A Heavy-Chain and Light-Chain Interface on a YokE-like PH Domain

The target is a YokE-like PH domain-containing protein from Lachnospiraceae, and the surface covered by the binder is mixed in character. At one end, helix and strand residues offer a patch of small and greasy side chains beside an aromatic ring. At the other, a loop presents a leucine and a phenylalanine, with an arginine and a serine nearby. The binder is an antibody Fv. Its heavy-chain reaches both regions, while its light-chain sits over the leucine and phenylalanine. Every structure and every binding outcome described here is computed; none has been measured in a laboratory.

Target sequence: MKVQKILLELKKNNLLDDRDIFTYATIQNAFGGAIEVIRGGVLISVCHEKLYIHRAKLDNSYGECYFEFYVSELQDVKGKAGLFGGRFSFVVNGQRYRFQLPSRANAFVDYFTKK

Starting binder, heavy-chain and light-chain: VH: EVQLVQSGPELKKPGASVKVSCKASGYTFLMYSINWVRQAPGQGLEWMGWIATDEDKPTYADDFKGRFVFSLDTSVSTAYLQISSLKAEDTAVYYCERLGQPTNWGQGTLVTVSS VL: DIQVTQSPSSLSASVGDRVTITCITSTDIEDPLNWYQQKPGKVPKLLISGDGTLQPGVPSRFSGSGSGTDFTLTISSLQPEDVATYYCLQDDDGILTFGQGTKVEIK

Modelled complex:
């Protein structure tokens, strides 16, 4: 699936706004008994005050919503971009969520970590 | 398992064109940029540039602006390198590399340009 | 323009020797360089990323150090399986440059 079509679907579904704050990522931590969720790719998107985390499929499309948070409830946000990928993490309700980011994730990291 | 499988060797005459393919599998293609690197016989590694798979946006090293074109078909998770107006000095192994941690490399594609 | 000077171009050392490979960059960089290994007849692989991280499966005898324009890859105790050509890779705002390579052999 072409990236332009994916972005249009996210916007149509109110999962992404015109700021275009999104990234693909890999979840680095375990959540319950959902092994495929734990080791699989995700698509992280921001629409208004909410952050959405969906399953990323091998055809680049997105599937079910795993998590939905208010951006304001993210605590201890950390991120670093890098040539070979980046890192992103935050805490919600005492649970740390960890992600491996693709290369060139500077804009996504900057949204959460710079003033 | 992450794999990058490149097209087979090419024997070309000066002035011809060639298109090398790099088919990715085992991961969400839009998560990672694709790096292109060449290695002439008996020589070192030479960075040609990369393509941002989630934006379909190439960046070229200065020496590779012109006859070298990176492209994608994201529907089949494939990156392409096209070289036009082939010269003898284009004889090399051409590698695709998925930028990530860990990185993954294609097996290389030998392009031989001779009369 | 962006240039990386890698030295030596080749070296021969005994098993157990400490081996040092140097790269000098044309611009200051904040993090250590990236380092690649290419064994004979094989595709290259990343050993050390610029944040100093050893890649999975890379032995602890490999380390990268340096700052500014002077950077080194050190093999603390050379082993037979370390016969390879080593390349540094500079990242200057998304423009990448490989060093010329250092061929390491066992004498």
């Amino acid at each position: 699936m072409k990236v332009q079509k994916i972005l249009l679907e996210l916007k149509k579904n109110n999962l992404l706004d015109d700021r275009d704050i999104f990234t693909y990522a890999t979840i680095q931590n375990a959540f319950g008994g959902a092994i495929e969720v734990i080791r699989g790719g995700v698509l992280i998107s921001v629409c208004h005050e909410k952050l959405y985390i969906h399953r990323a499929k091998l055809d680049n499309s997105y599937g079910e919503c795993y998590f939905e948070f208010y951006v304001s409830e993210l605590q201890d946000v950390k991120g670093k971009a890098g040539l070979f990928g980046g890192r992103f993490s935050f805490v919600v309700n005492g649970q740390r969520y960890r992600f491996q980011l693709p290369s060139r994730a500077n804009a996504f990291v900057d949204y959460f970590t710079k003033k | 398992e992450v794999q990058l499988v490149q097209s087979g060797p090419e024997l070309k005459k000066p002035g011809a064109s060639v298109k090398v393919s790099c088919k990715a599998s085992g991961y969400t293609f839009l998560m990672y940029s694709i790096n292109w690197v060449r290695q002439a016989p008996g020589q070192g590694l030479e960075w040609m540039g990369w393509i941002a798979t989630d934006e379909d946006k190439p960046t070229y090293a200065d020496d590779f602006k012109g006859r070298f074109v990176f492209s994608l078909d994201t529907s089949v998770s494939t990156a392409y390198l096209q070289i036009s107006s082939l010269k003898a000095e284009d004889t090399a192994v051409y590698y695709c590399e998925r930028l990530g941690q860990p990185t993954n490399w294609g097996q290389g594609t030998l392009v031989t340009v001779s009369s | 323009d962006i240039q990386v000077t890698q030295s030596p171009s080749s070296l021969s050392a005994s098993v157990g020797d400490r081996v040092t490979i140097t790269c000098i960059t044309s611009t200051d960089i904040e993090d250590p360089l990236n380092w690649y290994q290419q064994k004979p007849g094989k595709v290259p692989k990343l050993l050390i990323s610029g944040d100093g991280t050893l890649q999975p499966g890379v032995p602890s005898r490999f380390s990268g150090s340096g700052s500014g324009t002077d950077f080194t890859l050190t093999i603390s105790s050379l082993q037979p399986e370390d016969v390879a050509t080593y390349y540094c890779l500079q990242d200057d705002d998304g423009i990448l440059t490989f060093g010329q390579g250092t061929k390491v052999e066992i004498k």

Residues are numbered sequentially along each chain as shown. In the starting model, the first heavy-chain loop, CDR-H1, lies over target residues Val3, Tyr24, Ala25, Thr26, Lys57 and Asn60. Heavy-chain Trp50, in CDR-H2, rests against target Leu83 and Arg104. Heavy-chain Leu99, Gln101 and Thr103, in CDR-H3, meet target Phe84, as do light-chain Asn34, Tyr36 and Leu46. Light-chain Asp91 and Leu96, in CDR-L3, touch target Leu83. This design is the first baseline. Each mutant is compared with the baseline of its moment, and replaces it only if the calculation favors the mutant.

The first mutant combines two heavy-chain changes, M31Y in CDR-H1 and A52N in CDR-H2. It is strongly disfavored by the calculation, so the baseline stands. Met31 lies against target Tyr24, Ala25 and Thr26, whereas Ala52 has no lasting contact with the target. Neither new side chain settles into a position the model can trust. Tyrosine's rigid ring may fit this site less well than flexible methionine, but the pair leaves the blame unassigned.

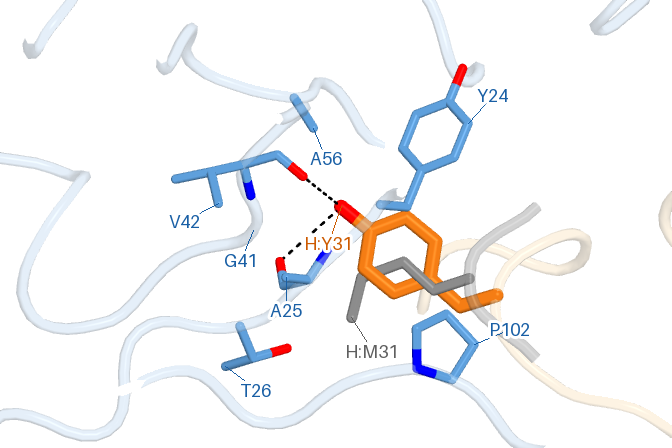
Heavy-chain M31Y beside target Tyr24, Ala25 and Thr26, with the old side chain in gray, the new one in orange and the target's residues in blue. Dashes in these pictures mark polar contacts in a single prediction; a bond that most other predictions lack is treated as absent in the text.

Heavy-chain F29Q, also in CDR-H1, is tested alone. The mutant is predicted to impair binding, and the baseline is kept. Phe29 contributes a hydrogen bond from its own backbone to target Asn60. Gln29 has no reliably modelled placement, so the fate of that bond is unclear. Perhaps the loop depends on the greasy phenylalanine ring for its shape, which polar glutamine would not supply.

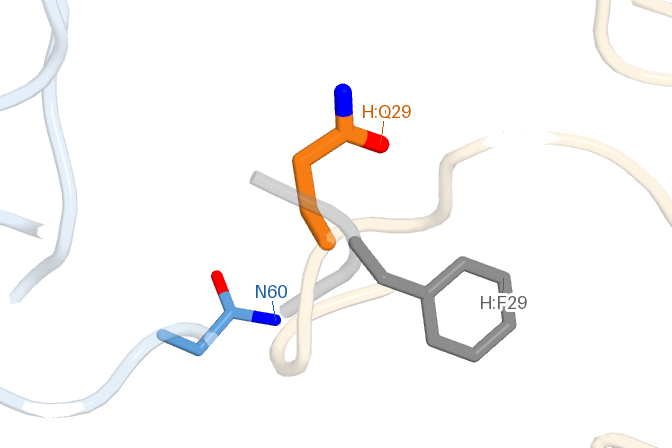
Heavy-chain F29Q near target Asn60.

Two heavy-chain changes come next, T28I in CDR-H1 and D54T in CDR-H2. Together they are predicted to improve binding, and this mutant becomes the baseline. Thr28 touches target Tyr24 and Asn60, and its side chain hydrogen-bonds to the backbone of Lys57. Ile28 gives up that bond but spreads over Tyr24, Gly41, Ala56, Lys57 and Leu58. Asp54 only grazes target Val3, while Thr54 rests on target Phe22. Both changes put less polar side chains against largely nonpolar neighbors, a likely advantage, though their separate shares are unknown.

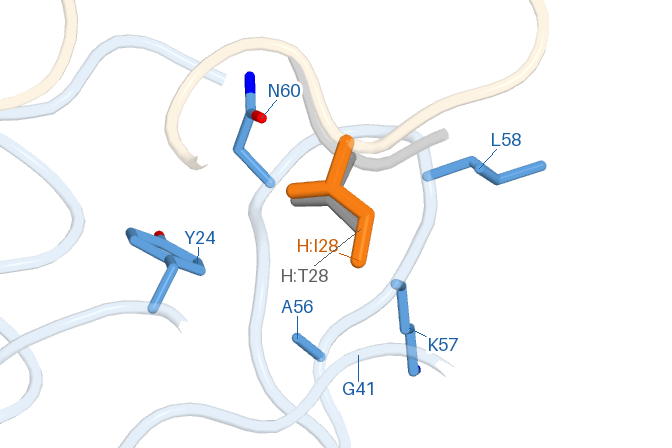
Heavy-chain T28I with target Tyr24, Gly41, Ala56, Lys57, Leu58 and Asn60.

The following mutant carries heavy-chain Y27W and L30Q, both at CDR-H1. Predicted affinity is lower, and the baseline does not change. Tyr27 makes only a marginal contact with target Leu58, and Trp27 makes no stable one. Leu30 sits on target Val3, Tyr24 and Asn60 and offers a backbone hydrogen bond to Asn60. Gln30 keeps the same neighbors but loses the bond. Polar glutamine is probably a poorer partner for Val3 than leucine is, though Y27W may also contribute.

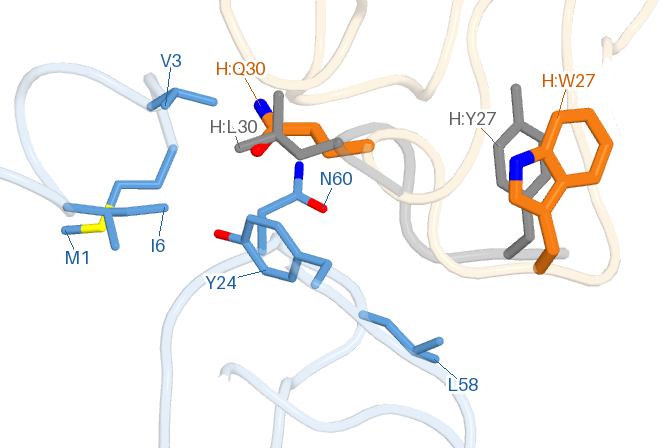
Heavy-chain Y27W and L30Q, with target Val3, Tyr24, Leu58 and Asn60 among the residues drawn.

Heavy-chain Y32W, in CDR-H1, is paired with light-chain L89F, in CDR-L3. The modelled interface deteriorates, and the baseline remains in place. This happens even though both side chains gain neighbors. Tyr32 has no lasting contact, while Trp32 lies against target Gly85, Gln100, Leu101 and Pro102. Light-chain Leu89 scarcely meets target Leu83, while Phe89 reaches both Leu83 and Phe84. The contacts do not explain the loss; crowding from two larger side chains is one possibility.

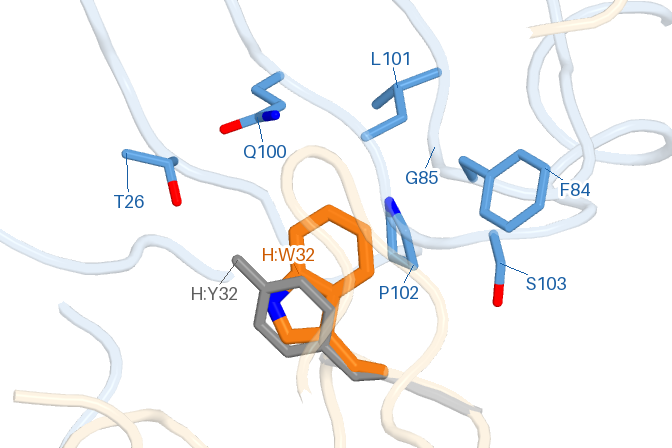
Heavy-chain Y32W with target Gly85, Gln100, Leu101 and Pro102.

Next, heavy-chain T103I in CDR-H3 is joined to light-chain D91N in CDR-L3. This mutant is disfavored by the calculation and is set aside. Residue 103 touches target Phe84 before and after the change. Light-chain Asp91 rests on target Leu83 and, in this baseline, forms a salt bridge with Arg104. Asn91 keeps the Leu83 contact, but being uncharged it cannot keep the salt bridge. That loss is a plausible part of the penalty, though T103I cannot be excluded.

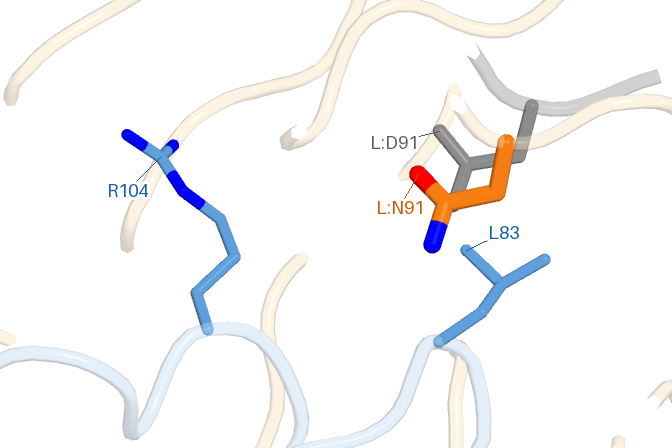
Light-chain D91N with target Leu83 and Arg104.

A single heavy-chain change in CDR-H1, S33N, follows. It is predicted to improve binding, and the mutant becomes the new baseline. Ser33 hydrogen-bonds to target Ser103. Asn33 also bonds to Ser103 and adds a hydrogen bond to that residue's backbone. The longer, polar amide side chain apparently suits this polar spot, and because the change stands alone, the predicted gain belongs to it.

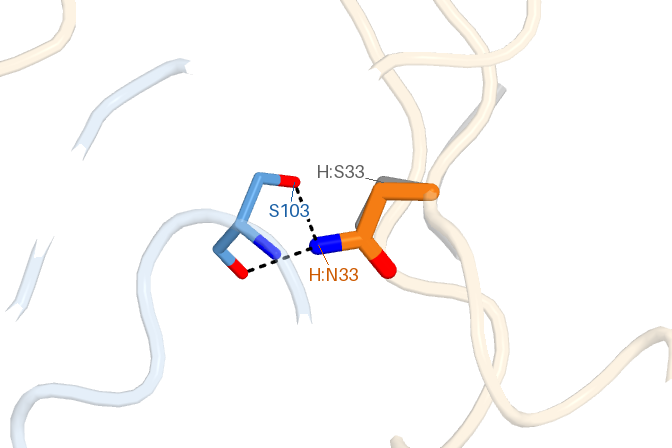
Heavy-chain S33N with target Ser103.

Light-chain D91E is then tried by itself. The calculation finds it about equal to the baseline, which is retained. In the current model Asp91 rests on target Leu83 without a salt bridge; Glu91 keeps that contact and forms one with target Arg104. The two acids carry the same charge, which may be why they rank alike, but the extra salt bridge brings no clear predicted benefit.

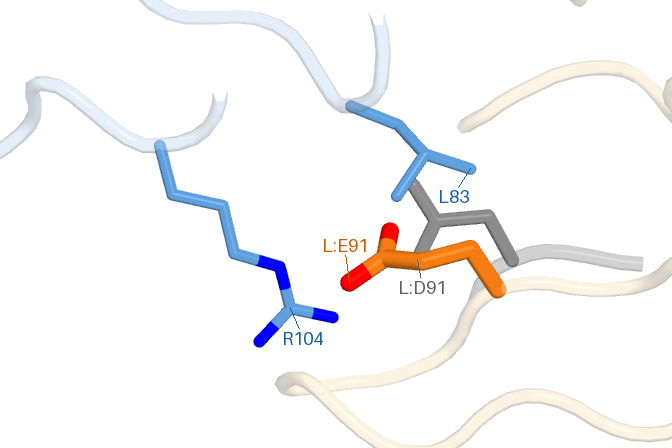
Light-chain D91E with target Leu83 and Arg104.

The next mutant changes two neighbors in heavy-chain CDR-H3, L99V and G100M. Its predicted affinity is far lower, and the baseline holds. Leu99 sits on target Phe84, while Val99 touches Leu83, Phe84 and Ser103. Gly100 just grazes Phe84, and Met100 extends over Gly85 and Gln100. More contact therefore accompanies a much poorer prediction. The added bulk at position 100 may strain the loop, but this pair alone cannot show it.

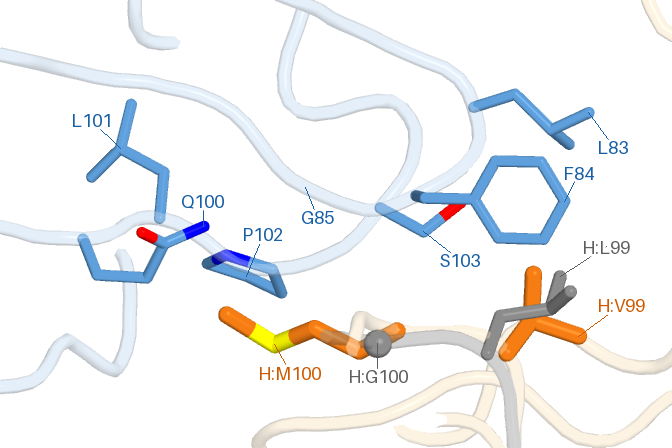
Heavy-chain L99V and G100M, with target Leu83, Phe84, Gly85, Gln100 and Ser103 among the residues drawn.

Heavy-chain G100L puts a large side chain at that glycine with no companion change. It is predicted to impair binding severely, leaving the baseline as it was. Gly100 has only a slight contact with target Phe84, and Leu100 has no dependable modelled position. Here the penalty belongs to the one change, and the likely cause is leucine's size where glycine has no side chain at all.

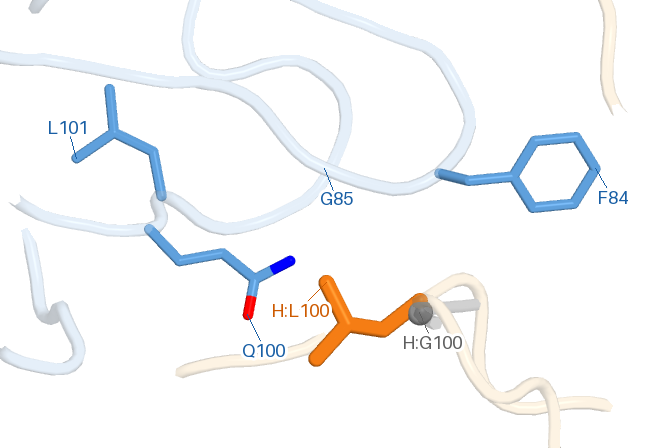
Heavy-chain G100L with target Phe84, Gly85, Gln100 and Leu101.

On the light-chain, S49G removes a small side chain from a framework position. The calculation scarcely separates this mutant from the baseline, which is kept. Ser49 rests against target Phe84, and Gly49 just brushes it. The small polar serine seems to contribute little to the predicted binding here.

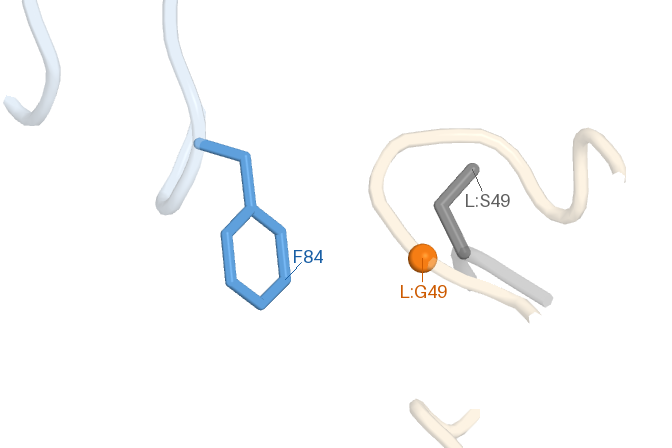
Light-chain S49G with target Phe84.

Heavy-chain L30V in CDR-H1 and light-chain D91L in CDR-L3 are combined next. The modelled interface becomes much worse, and the baseline stays. Val30 still touches target Val3, Tyr24 and Asn60, but the backbone hydrogen bond from residue 30 to Asn60 disappears, as does the one from Phe29. Light-chain Leu91 still rests on target Leu83, yet it has no charge to offer nearby Arg104. Shorter valine and uncharged leucine are both plausible causes, and the pair does not separate them.

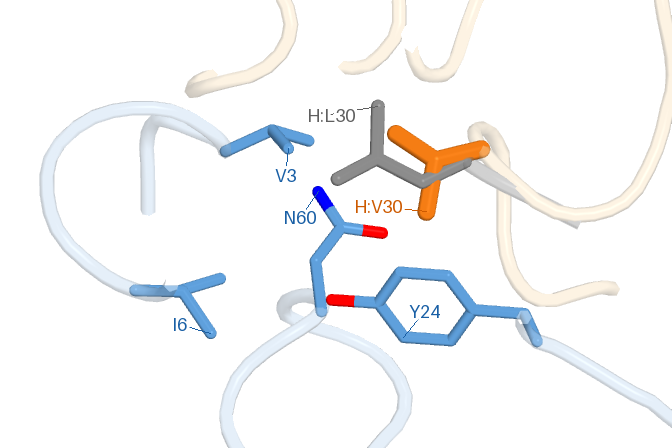
Heavy-chain L30V with target Val3, Tyr24 and Asn60 among the residues drawn.

The next mutant makes two heavy-chain changes, I28T in CDR-H1 and T103I in CDR-H3. It is strongly disfavored, and the baseline is unchanged. Ile28 lies over target Tyr24, Ala56, Lys57, Leu58 and Asn60. Thr28 keeps only Tyr24 and Asn60 from that group, while its side chain regains a hydrogen bond to the backbone of Lys57. Residue 103 still touches Phe84. The smaller greasy surface of threonine may account for some of the loss, with T103I a possible contributor.

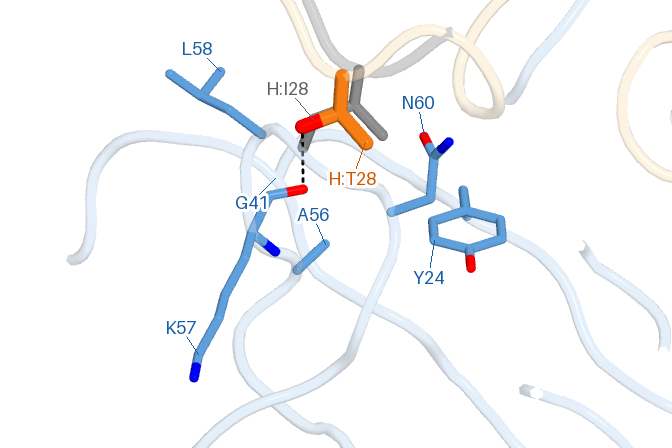
Heavy-chain I28T with target Tyr24, Ala56, Lys57, Leu58 and Asn60 among the residues drawn.

Heavy-chain Y27S and G100T come together in the following mutant. Binding is predicted to be weaker, so the baseline is not replaced. Both positions are marginal before and after: residue 27 skims target Leu58, and residue 100 skims target Phe84. The contacts offer no clear explanation. Losing the tyrosine ring or adding a side chain at the glycine could each matter.

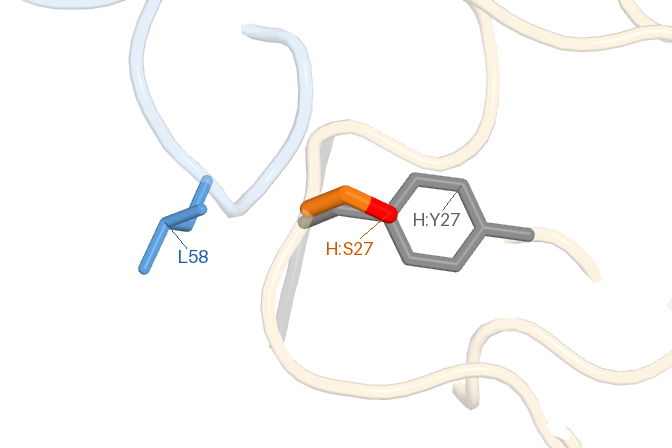
Heavy-chain Y27S with target Leu58.

Position 100 is revisited with heavy-chain L99I and G100F. This mutant ranks level with the baseline, and the baseline is retained. Ile99 touches target Leu83 as well as Phe84, and Phe100 lies over Phe84, Gly85, Gln100 and Pro102. Against these gains, Asn33 loses its hydrogen bonds to Ser103 and Gln101 no longer rests on Phe84. The gains and losses may offset each other, so a large side chain at position 100 is not always costly in the prediction.

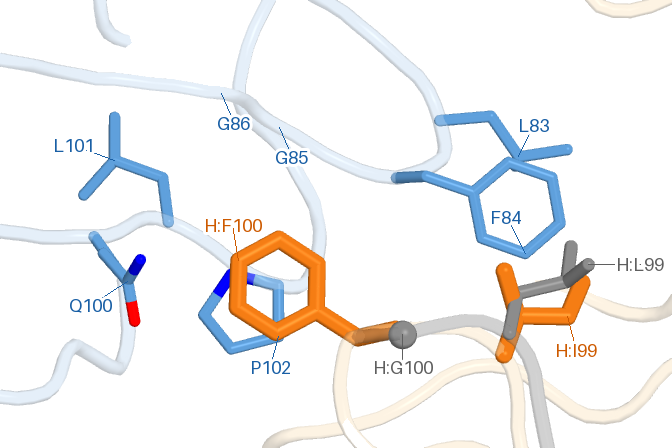
Heavy-chain L99I and G100F, with target Leu83, Phe84, Gly85, Gln100 and Pro102 among the residues drawn.

Two light-chain changes follow, P32K in CDR-L1 and D91E in CDR-L3. The pair is favored by the calculation and becomes the baseline. Neither Pro32 nor Lys32 has a lasting contact with the target, and residue 91 rests on target Leu83 in both forms. On the heavy-chain, Asn33 loses its hydrogen bonds to Ser103, while Met31 gains contacts with Thr26 and Pro102 and a backbone hydrogen bond to Ser103. D91E alone is neutral, so the gain points to P32K or to the combination, but the contacts do not show why lysine would help.

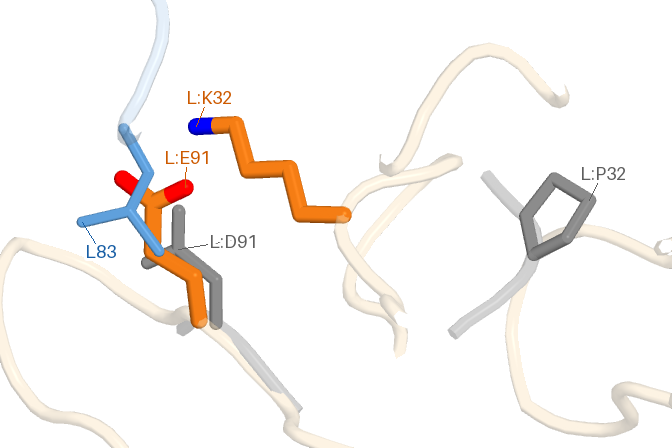
Light-chain P32K and D91E with target Leu83.

The next mutant introduces two acids into heavy-chain CDR-H1, Y27E and N33D. Predicted affinity falls sharply, and the baseline remains. Glu27 only grazes target Leu58, just as Tyr27 does. Asp33 forms a hydrogen bond to target Ser103, where Asn33 now has only a slight contact, but Met31 loses its backbone bond to Ser103 and its contacts with Thr26 and Pro102. Two added negative charges without a salt bridge to repay them may be part of the cost.

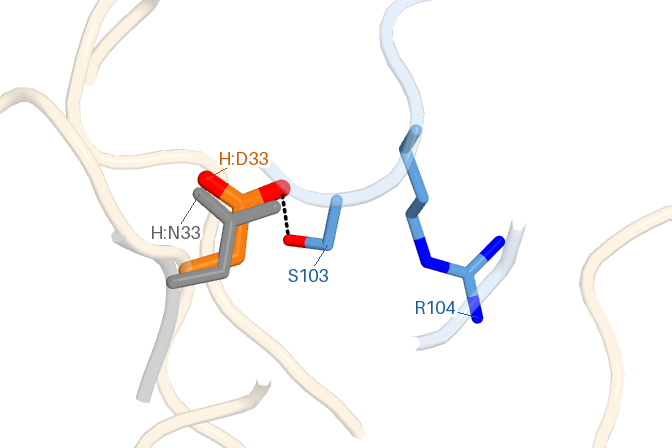
Heavy-chain N33D with target Ser103 and Arg104.

The last mutant joins heavy-chain E55P in CDR-H2 to light-chain N34V in CDR-L1. It is predicted to impair binding greatly, and the baseline stands. Glu55 holds a salt bridge with target Arg104, whereas Pro55 has no stable contact. Residue 34 touches target Phe84 as either asparagine or valine. Losing the charged partner of Arg104 is the likelier reason, although N34V is not tested separately.

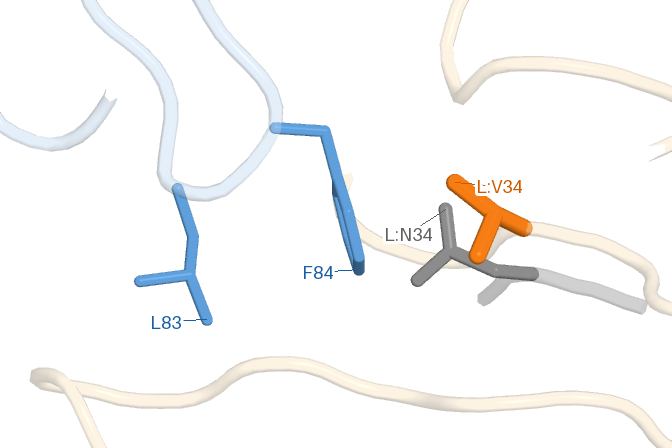
Light-chain N34V with target Leu83 and Phe84.

The overall best design is therefore the one carrying heavy-chain T28I, S33N and D54T with light-chain P32K and D91E. It is predicted to bind far better than the starting binder, and its modelled interface is confident.

Final binder, heavy-chain and light-chain: VH: EVQLVQSGPELKKPGASVKVSCKASGYIFLMYNINWVRQAPGQGLEWMGWIATTEDKPTYADDFKGRFVFSLDTSVSTAYLQISSLKAEDTAVYYCERLGQPTNWGQGTLVTVSS VL: DIQVTQSPSSLSASVGDRVTITCITSTDIEDKLNWYQQKPGKVPKLLISGDGTLQPGVPSRFSGSGSGTDFTLTISSLQPEDVATYYCLQEDDGILTFGQGTKVEIK

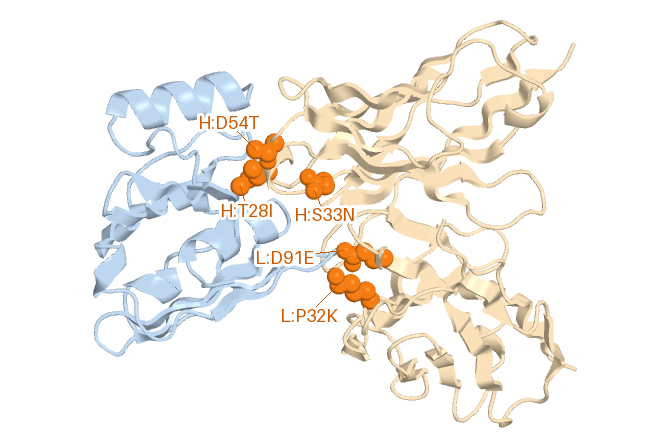
The whole final complex, with the target in pale blue, the binder in pale orange and the side chains that differ from the start as orange spheres.

Taken together, the predictions favor a binder that treats the two ends of this surface differently. Over target Tyr24, Ala56 and Leu58, heavy-chain position 28 appears to want a broad, greasy side chain such as isoleucine, though both comparisons with threonine include a second change. At position 30, leucine is the best supported choice over Val3 and Tyr24; glutamine and valine both appear in losing pairs. Phe29 is worth keeping, since glutamine alone is unfavorable there. Met31 and Tyr27 are also best left alone, with less certainty because their replacements were never isolated.

Near target Ser103, a polar, uncharged asparagine at heavy-chain position 33 is favored over serine. Near Arg104, the predictions favor keeping acids: glutamate at heavy-chain position 55, and aspartate or glutamate at light-chain position 91. Those two acids rank alike, while the uncharged replacements at both positions occur only in losing pairs.

Around target Leu83 and Phe84, heavy-chain Leu99, Gln101 and Thr103 and light-chain Asn34, Tyr36, Leu46 and Leu96 carry the contact. Light-chain position 49 tolerates glycine. Heavy-chain Gly100 is the place for most caution: leucine alone is strongly disfavored, although phenylalanine beside isoleucine at position 99 is neutral. Extra contact is a poor guide by itself, since several mutants that gain neighbors are still predicted to bind less well.